The target is an Asp23/Gls24 family envelope stress response protein from Lacticaseibacillus.

Target sequence: MTEHNLHFDDHVLEKIVALTAQEIPGVYRLEGNLITNVADKLRKTPNQTKGVAIDMPDDDHVQVTLDAILHYGQAAQDVFAEVTEAITERVLELTGLTVDKIDMTVKDMLTDAEIAEQENKDRDQTDAKADPKAEKTAPAMA

Starting minibinder sequence: SEEEEELKELIRMAKRFAEILNRMVAYLRRTKNEKTRSAIRELIEEILKQLQEEFKELEKYRGNDSEEYKEAMEEAQEAIEEAEKAKKS

The predicted pose of the binder on its target:
Amino acid sequence: MTEHNLHFDDHVLEKIVALTAQEIPGVYRLEGNLITNVADKLRKTPNQTKGVAIDMPDDDHVQVTLDAILHYGQAAQDVFAEVTEAITERVLELTGLTVDKIDMTVKDMLTDAEIAEQENKDRDQTDAKADPKAEKTAPAMA
Amino acid sequence: SEEEEELKELIRMAKRFAEILNRMVAYLRRTKNEKTRSAIRELIEEILKQLQEEFKELEKYRGNDSEEYKEAMEEAQEAIEEAEKAKKS
């Protein structure tokens, strides 16, 4: 018996949600993998959208979980309200689905200086893939 | 029968994908932000691919005279055509 269920893929909803959340000015970026069960964790699925998890309790409703890093000095409750409104509107307009619940975890709040430092580290890692192991021997010189 | 239940599910899903695709195409036409437009084009491509596969499965039932089947085939065909045009704009 072949099952031909063409389920609306969580991947599409994840992309819509991630795109929308990152348009909100108080959101610096989404962070991490939101893995919902042990089997998925053991498979280490690398293609999940960072910081977004989607659950559909039925064919018409969507529940969203977000892990986000915000800009320092933002009122987290105001950012959450903006994110909630934007995601609910965008998902409804693009898919016709109703968002029932949004859970957002603020993983960190970074100042402009911390963001600049973080982005320098990201660029340095991309440019210098051959990390020298010499750092492990440096403390012996003191 | 199991074939009748399978066909009803295929019809339901094809109509759902066609509606979503039409919504995305309409959104793309209203959106001016190029980063957003690029993201929506990628989503359109993914949904279009899935709807085309569903359409091929529905074609196996072409002798069916039910209104639901005819509507699903027409809606899928029209959504596919509009999405193909939108990808090029």
């Amino acid at each position: 018996m072949t099952e031909h269920n063409l389920h609306f893929d969580d991947h599409v909803l994840e992309k819509i949600v991630a795109l929308t959340a990152q348009e909100i000015p108080g959101v610096y970026r989404l962070e991490g993998n939101l893995i919902t069960n042990v089997a998925d964790k053991l498979r280490k699925t690398p293609n999940q959208t960072k910081g977004v998890a989607i659950d559909m309790p039925d064919d018409d409703h969507v529940q969203v979980t977000l892990d986000a890093i915000l800009h320092y000095g933002q009122a987290a409750q105001d950012v959450f309200a903006e994110v909630t409104e934007a995601i609910t509107e965008r998902v409804l307009e693009l898919t016709g689905l109703t968002v029932d619940k949004i859970d957002m975890t603020v993983k960190d709040m970074l100042t402009d200086a911390e963001i600049a430092e973080q982005e320098n580290k990201d660029r340095d890692q991309t440019d210098a893939k051959a990390d020298p192991k010499a750092e492990k021997t440096a403390p012996a010189m003191a | 029968s199991e074939e009748e239940e399978e066909l009803k599910e295929l019809i339901r899903m094809a109509k759902r994908f066609a509606e979503i695709l039409n919504r995305m195409v309409a959104y793309l036409r209203r959106t001016k932000n190029e980063k957003t437009r690029s993201a929506i084009r990628e989503l359109i491509e993914e949904i279009l691919k899935q709807l085309q596969e569903e359409f091929k499965e529905l074609e196996k039932y072409r002798g069916n005279d039910s209104e639901e089947y005819k509507e699903a085939m027409e809606e899928a065909q029209e959504a596919i055509e509009e999405a193909e045009k939108a990808k090029k704009s």

All structures and binding effects here are computed estimates, and none has been tested by experiment.

## Mutant 1: M24Y

Predicted affinity after M24Y stood far below that of the starting design, which remained the baseline. M24, on binder helix 1, had only grazed target V12, I16 and L94. With tyrosine, the complex could not be modeled reliably. The rigid ring may have been too bulky for this space.

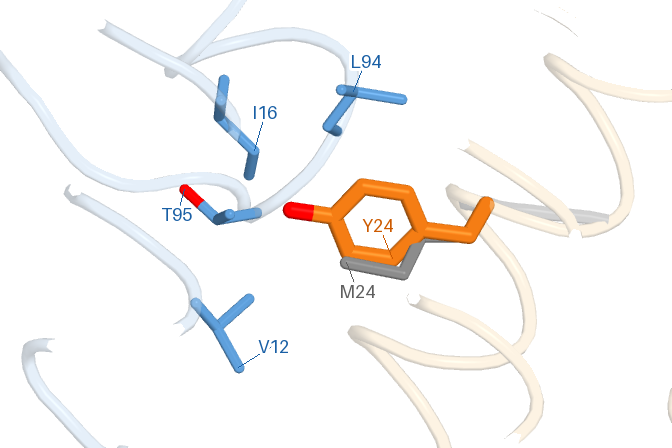
Binder M24Y overlaid on the baseline pose near target V12, I16 and L94, with the old side chain gray, the new one orange and target residues blue. Each close-up shows one of several predicted models, with close polar atoms joined by dashes; only those that persist from model to model count as bonds in the text.

## Mutant 2: R23L

R23L brought a large loss in predicted affinity. R23, on binder helix 1, had lain against target L94, T95 and G96, where a helix ends, and the leucine mutant found no dependable placement. Helix C-termini expose backbone carbonyls, which probably suited a long, positive side chain better than a nonpolar one.

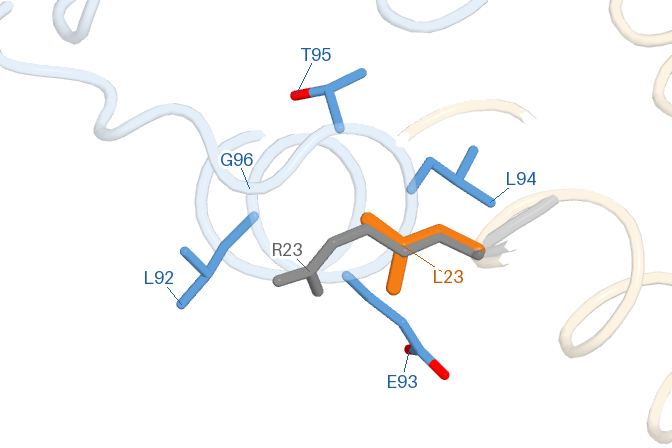
Binder R23L overlaid on the baseline pose near target L94, T95 and G96.

## Mutant 3: E54M

With E54M, interaction with the target was predicted to be essentially unaffected, and the baseline was kept. Neither glutamate nor methionine at this position on binder helix 2 made lasting contact with the target, so the added hydrophobic surface apparently had no partner.

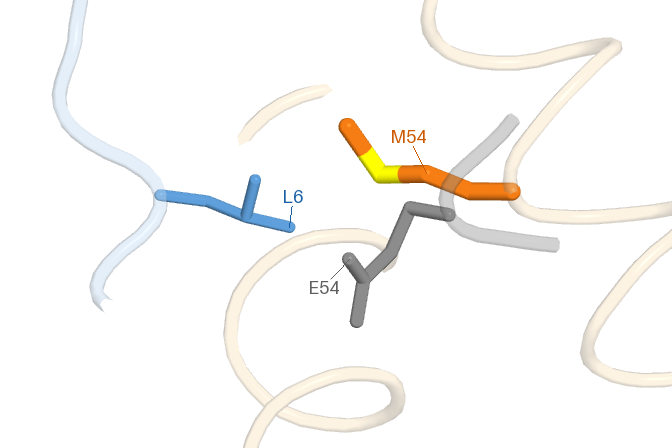
Binder E54M, shown with target L6.

## Mutant 4: T36M

Placed in the baseline, T36M appeared favorable to predicted binding, and it was carried forward. T36, on binder helix 2, had hydrogen-bonded to target E23. Methionine instead reached target I16, L19 and R90, plausibly trading an exposed polar bond for useful nonpolar contact.

The binder also shifted. Its E9 and M13 met target H4, and its R16 formed a salt bridge with target D60. Meanwhile, binder F17 left target F8, binder L43 left target K15, and binder E46 lost its hydrogen bond to target H11. This rearrangement may have contributed to the gain.

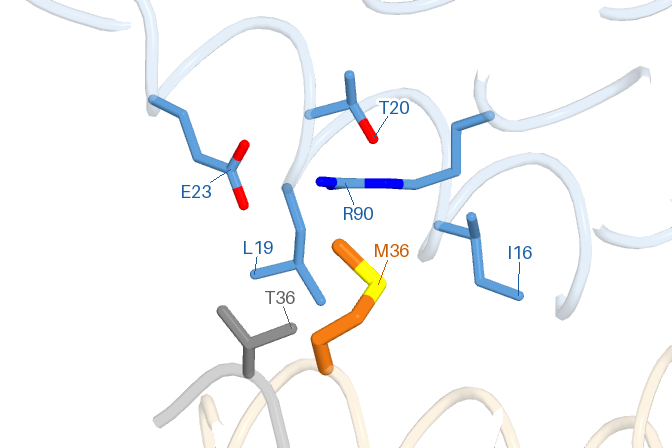
Binder T36M among target I16, L19, E23 and R90.

## Mutant 5: E9A

Predicted affinity after E9A stood about level with the baseline, which was retained. E9, on binder helix 1, had rested against H4 in the target's N-terminal loop, whereas alanine only brushed it. This peripheral contact seemed to contribute little.

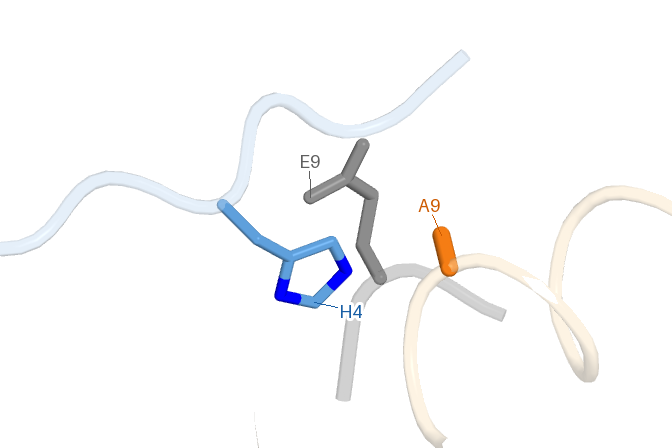
Binder E9A beside target H4.

## Mutant 6: R23Y

R23Y led to a loss in predicted affinity and was not kept. Tyrosine covered the same target residues as arginine, L94, T95 and G96, and binder M24 even gained a backbone-to-backbone hydrogen bond with target L94. The contacts therefore did not explain the loss. Leucine and tyrosine both removed a positive charge, however, which may have mattered at this helix end.

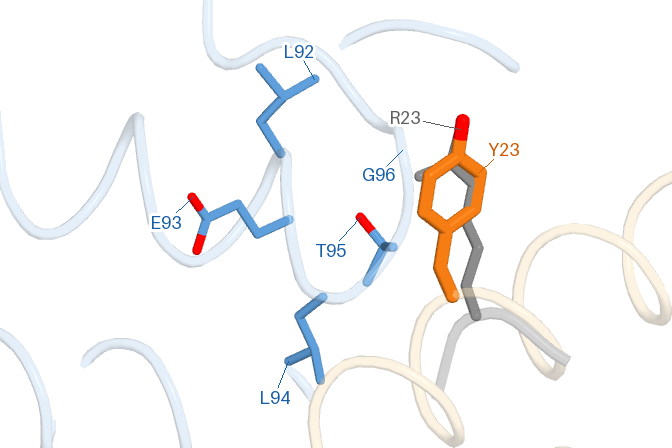
Binder R23Y beside target L94, T95 and G96.

## Mutant 7: Y27F

Under Y27F, interaction with the target was predicted to be disfavored, so tyrosine stayed. On binder helix 1, the ring still lay against target R90, E93 and L94, but without the hydroxyl it could not hydrogen-bond to R90. Binder E9 and M13 also lost target H4, and binder I40 lost target L94. The cost could thus have come from these wider changes as well as from the missing bond.

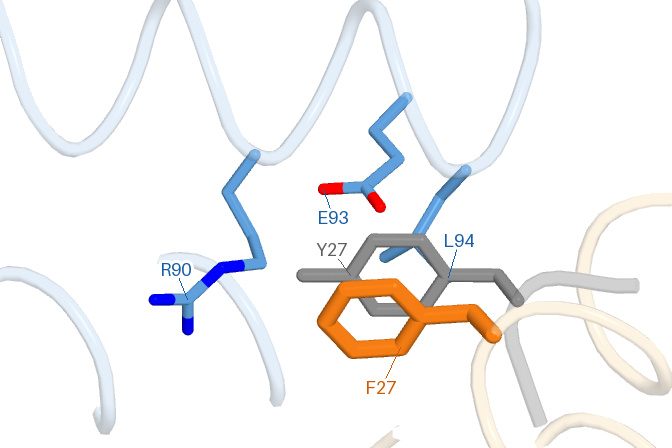
Binder Y27F with target R90, E93 and L94.

## Mutant 8: L43Y

In this baseline, L43Y appeared unfavorable to predicted binding and was dropped. L43, on binder helix 2, had sat in a hydrophobic patch formed by target F8, V12, I16 and L94. Tyrosine kept the first three but exchanged L94 for L13. Binder M24 also lost target F8, and binder M36 lost target R90. The larger, polar-tipped ring probably disturbed a close fit.

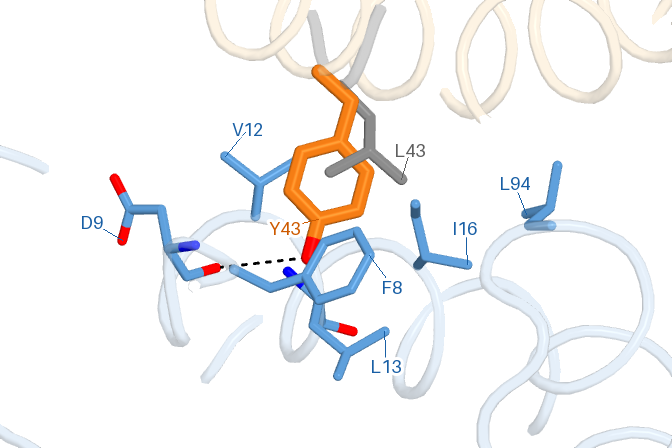
Binder L43Y among target F8, V12, L13, I16 and L94.

## Mutant 9: M36A

Predicted affinity after M36A stood far below the baseline, so methionine stayed. Binder M36 had spanned target I16, L19 and R90, and the alanine mutant gave no trustworthy model of the complex. A lone methyl group presumably supplied neither methionine's nonpolar reach nor the original threonine's hydrogen bond.

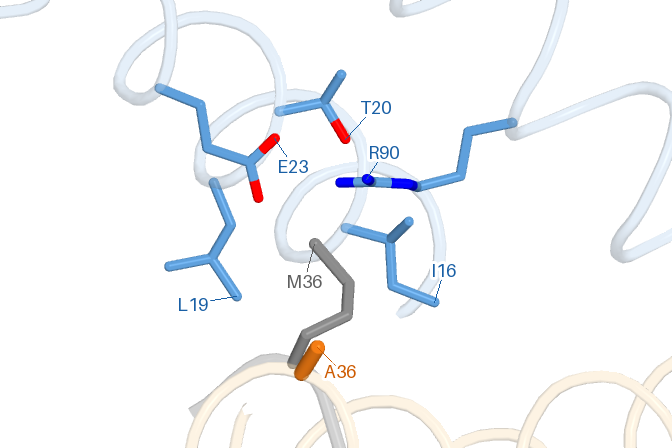
Binder M36A overlaid on the baseline pose near target I16, L19 and R90.

## Mutant 10: R12T

R12T left predicted affinity roughly at parity and was not adopted. R12, on binder helix 1, had only skimmed target H4, and threonine made no persistent contact. Binder E9 also lost H4, again suggesting that its contact there was dispensable.

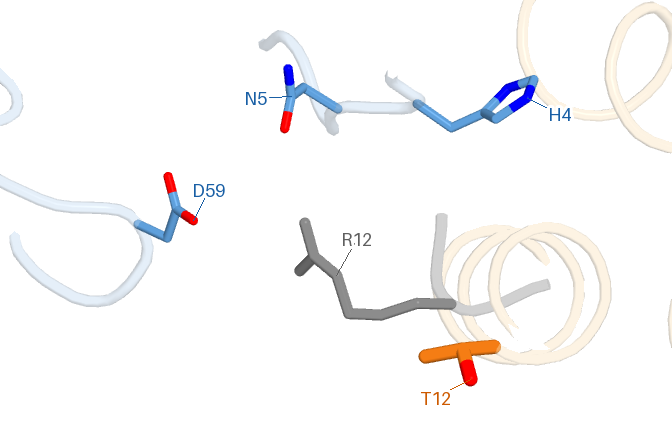
Binder R12T near target H4, N5 and D59.

## Mutant 11: R16S

With R16S, interaction with the target was predicted to be disfavored, and arginine was retained. R16, on binder helix 1, had hydrogen-bonded to the backbone of target D59 and formed a salt bridge with D60. Serine kept neither, and binder R23 lost target G96. A short, neutral side chain was likely unable to reach or complement this acidic pair.

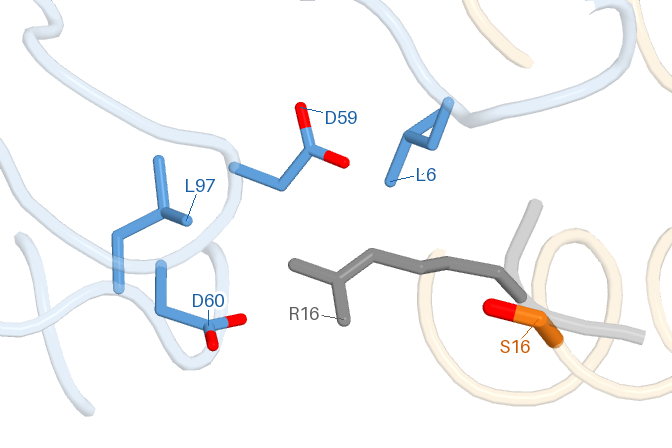
Binder R16S near target D59 and D60.

## Mutant 12: M24Q

M24Q appeared favorable to predicted binding and joined T36M in the baseline. Binder M24 had by now been touching target F8 and L94. Glutamine gave up F8, stayed against L94 and hydrogen-bonded to that residue's backbone. Similar to methionine in size and slimmer than tyrosine, it probably fitted the space while satisfying a polar group near the helix end.

The gain came even though binder R16 lost its bond to the target D59 backbone and binder R23 moved off target L94 and T95.

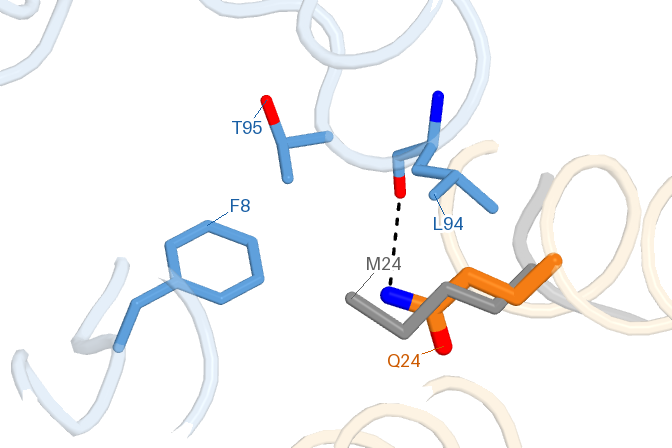
Binder M24Q with target F8, L94 and T95.

## Mutant 13: L43Y

Predicted affinity after L43Y, now combined with Q24, stood far below the baseline, which was unchanged. Binder L43 had still been nestled among target F8, V12, I16 and L94, and this time tyrosine yielded no reliable binding geometry. Losses in both backgrounds suggested that the patch accommodated the ring poorly.

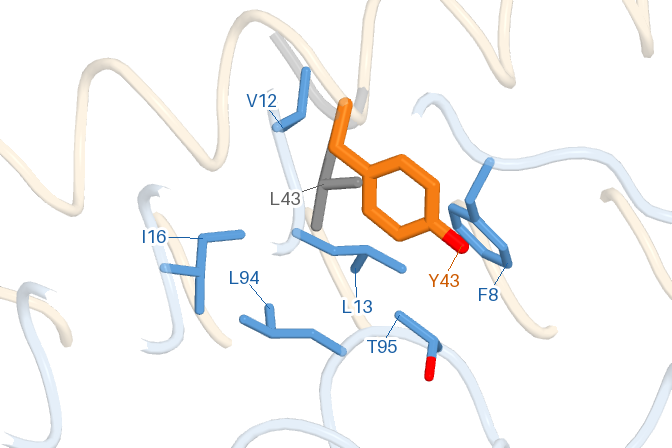
Binder L43Y overlaid on the baseline pose near target F8, V12, I16 and L94.

## Mutant 14: E42R

E42R produced a large loss in predicted affinity and was discarded. E42, on binder helix 2, had touched target V12 and formed a salt bridge with target K15. The arginine mutant could not be placed with confidence. Reversing the charge likely turned attraction to the lysine into repulsion.

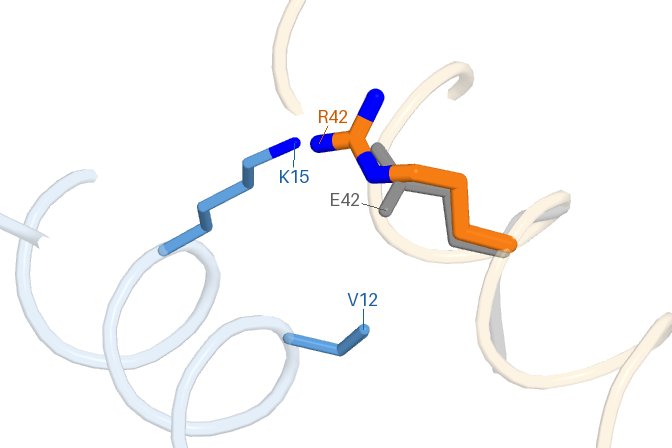
Binder E42R overlaid on the baseline pose near target V12 and K15.

## Mutant 15: I47S

Under I47S, interaction with the target was predicted to be favored, and this mutant became the baseline. I47, on binder helix 2, had leaned on target F8, whereas serine touched L6 in the same loop. Binder F17, A39 and I40 gained contact with target N5, K15 and I16, respectively, while binder Y27 lost target E93. The smaller side chain may have let the loop and both binder helices settle together more closely.

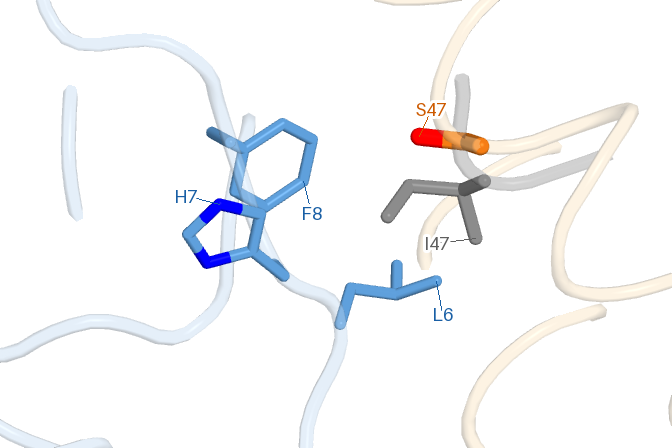
Binder I47S beside target L6, H7 and F8.

## Mutant 16: L43R

L43R appeared strongly unfavorable to predicted binding, so leucine stayed. Binder L43 had been surrounded by target F8, V12, I16, L94 and T95, and no convincing complex emerged with arginine. Burying a charge among largely nonpolar residues is costly, and arginine, like tyrosine, was probably too large as well.

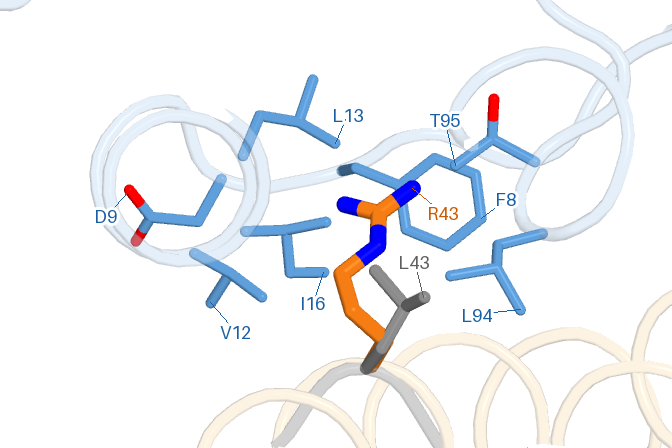
Binder L43R overlaid on the baseline pose near target F8, V12, I16, L94 and T95.

## Mutant 17: Y27F

Predicted affinity after Y27F stood about level with this later baseline, and tyrosine was retained. The binder's ring stayed against target R90 and L94 while again losing the hydrogen bond to R90. Unlike in mutant 7, no other contacts were lost. The hydroxyl's value thus seemed to depend on the rest of the interface.

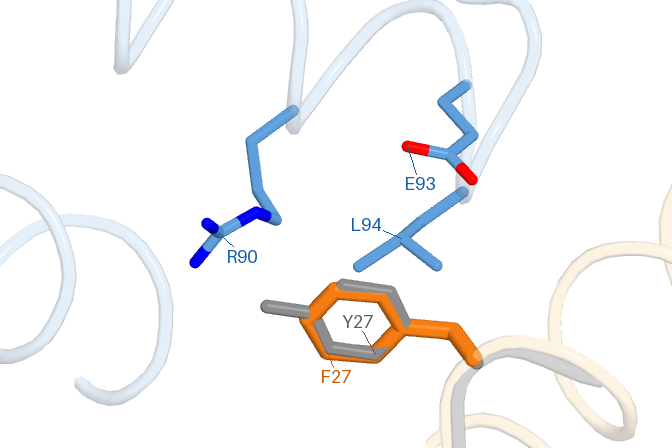
Binder Y27F with target R90, E93 and L94.

## Mutant 18: M36L

M36L gave approximate parity in predicted affinity and was not carried forward. Binder M36 had touched target I16 and L19, while leucine reached only L19. Binder A39 moved from target K15 to I16, which binder I40 left. At target E93, binder R23 took over the salt bridge from binder R30, and binder Y27 regained contact. These exchanges apparently balanced, and leucine seemed to offer enough of the nonpolar bulk that alanine lacked.

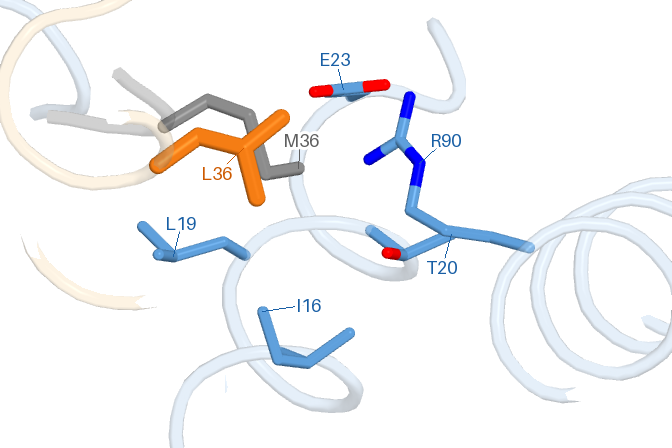
Binder M36L near target I16, L19 and R90.

## Mutant 19: E42D

With E42D, interaction with the target was predicted to be essentially unaffected, and the baseline was kept. Although shorter, the binder's aspartate preserved both the contact with target V12 and the salt bridge to target K15. Taken with E42R, this suggested that charge mattered more here than exact length.

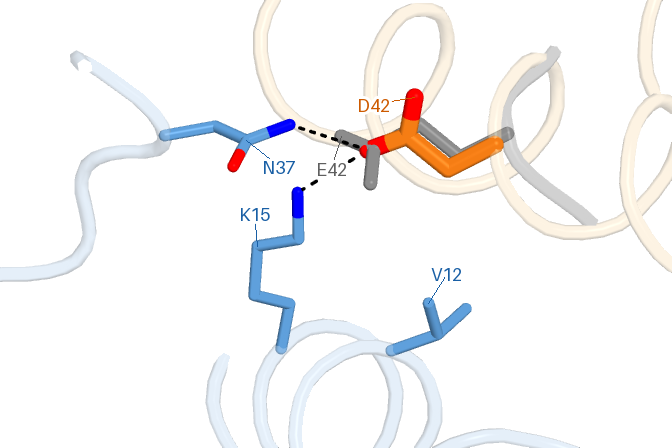
Binder E42D with target V12 and K15.

## The final design

The best design carried M24Q, T36M and I47S. It had a confidently modeled interface and far better predicted binding than the starting design.

Final sequence: SEEEEELKELIRMAKRFAEILNRQVAYLRRTKNEKMRSAIRELIEESLKQLQEEFKELEKYRGNDSEEYKEAMEEAQEAIEEAEKAKKS

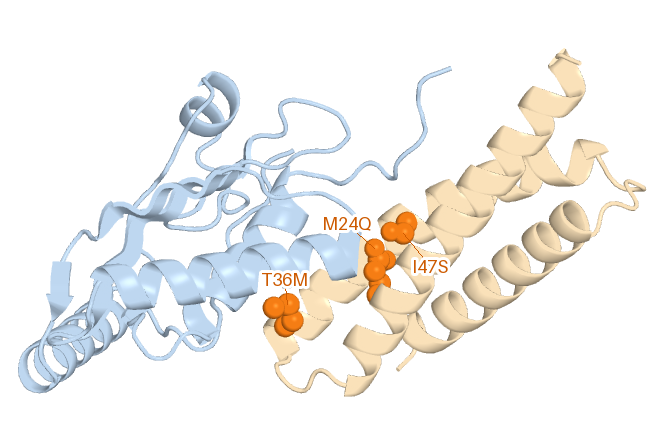
The whole final complex, with the target pale blue, the binder pale orange and the side chains that differ from the start as orange spheres.

## What the target wants from a binder

The predictions favored a close fit to the hydrophobic patch around target F8, V12, I16 and L94. Leucine at binder position 43 served it, while tyrosine and arginine did not. Position 36, beside target I16 and L19, did best with methionine or leucine and poorly with alanine. At position 47, beside the target's N-terminal loop, small serine was preferred to isoleucine.

Around this patch, the models favored well-placed polar groups. Binder position 24 did best with glutamine bonded to the target L94 backbone, and poorly with tyrosine. Position 23 preferred arginine to leucine or tyrosine, and in the final model it bonded to the backbone of target L92 and E93. Position 42 called for either acidic residue opposite target K15. Position 27 held an aromatic ring against target R90 and L94, with tyrosine the safer choice across backgrounds.

Arginine at binder position 16 was favored over serine when it reached target D59 and D60, although those contacts were absent from the final model. The substitutions tried at binder positions 9, 12 and 54 mattered little. Overall, the predictions argued against crowding or charging the hydrophobic patch, trimming position 36 to alanine, removing the arginine at 23, or facing target K15 with a positive charge.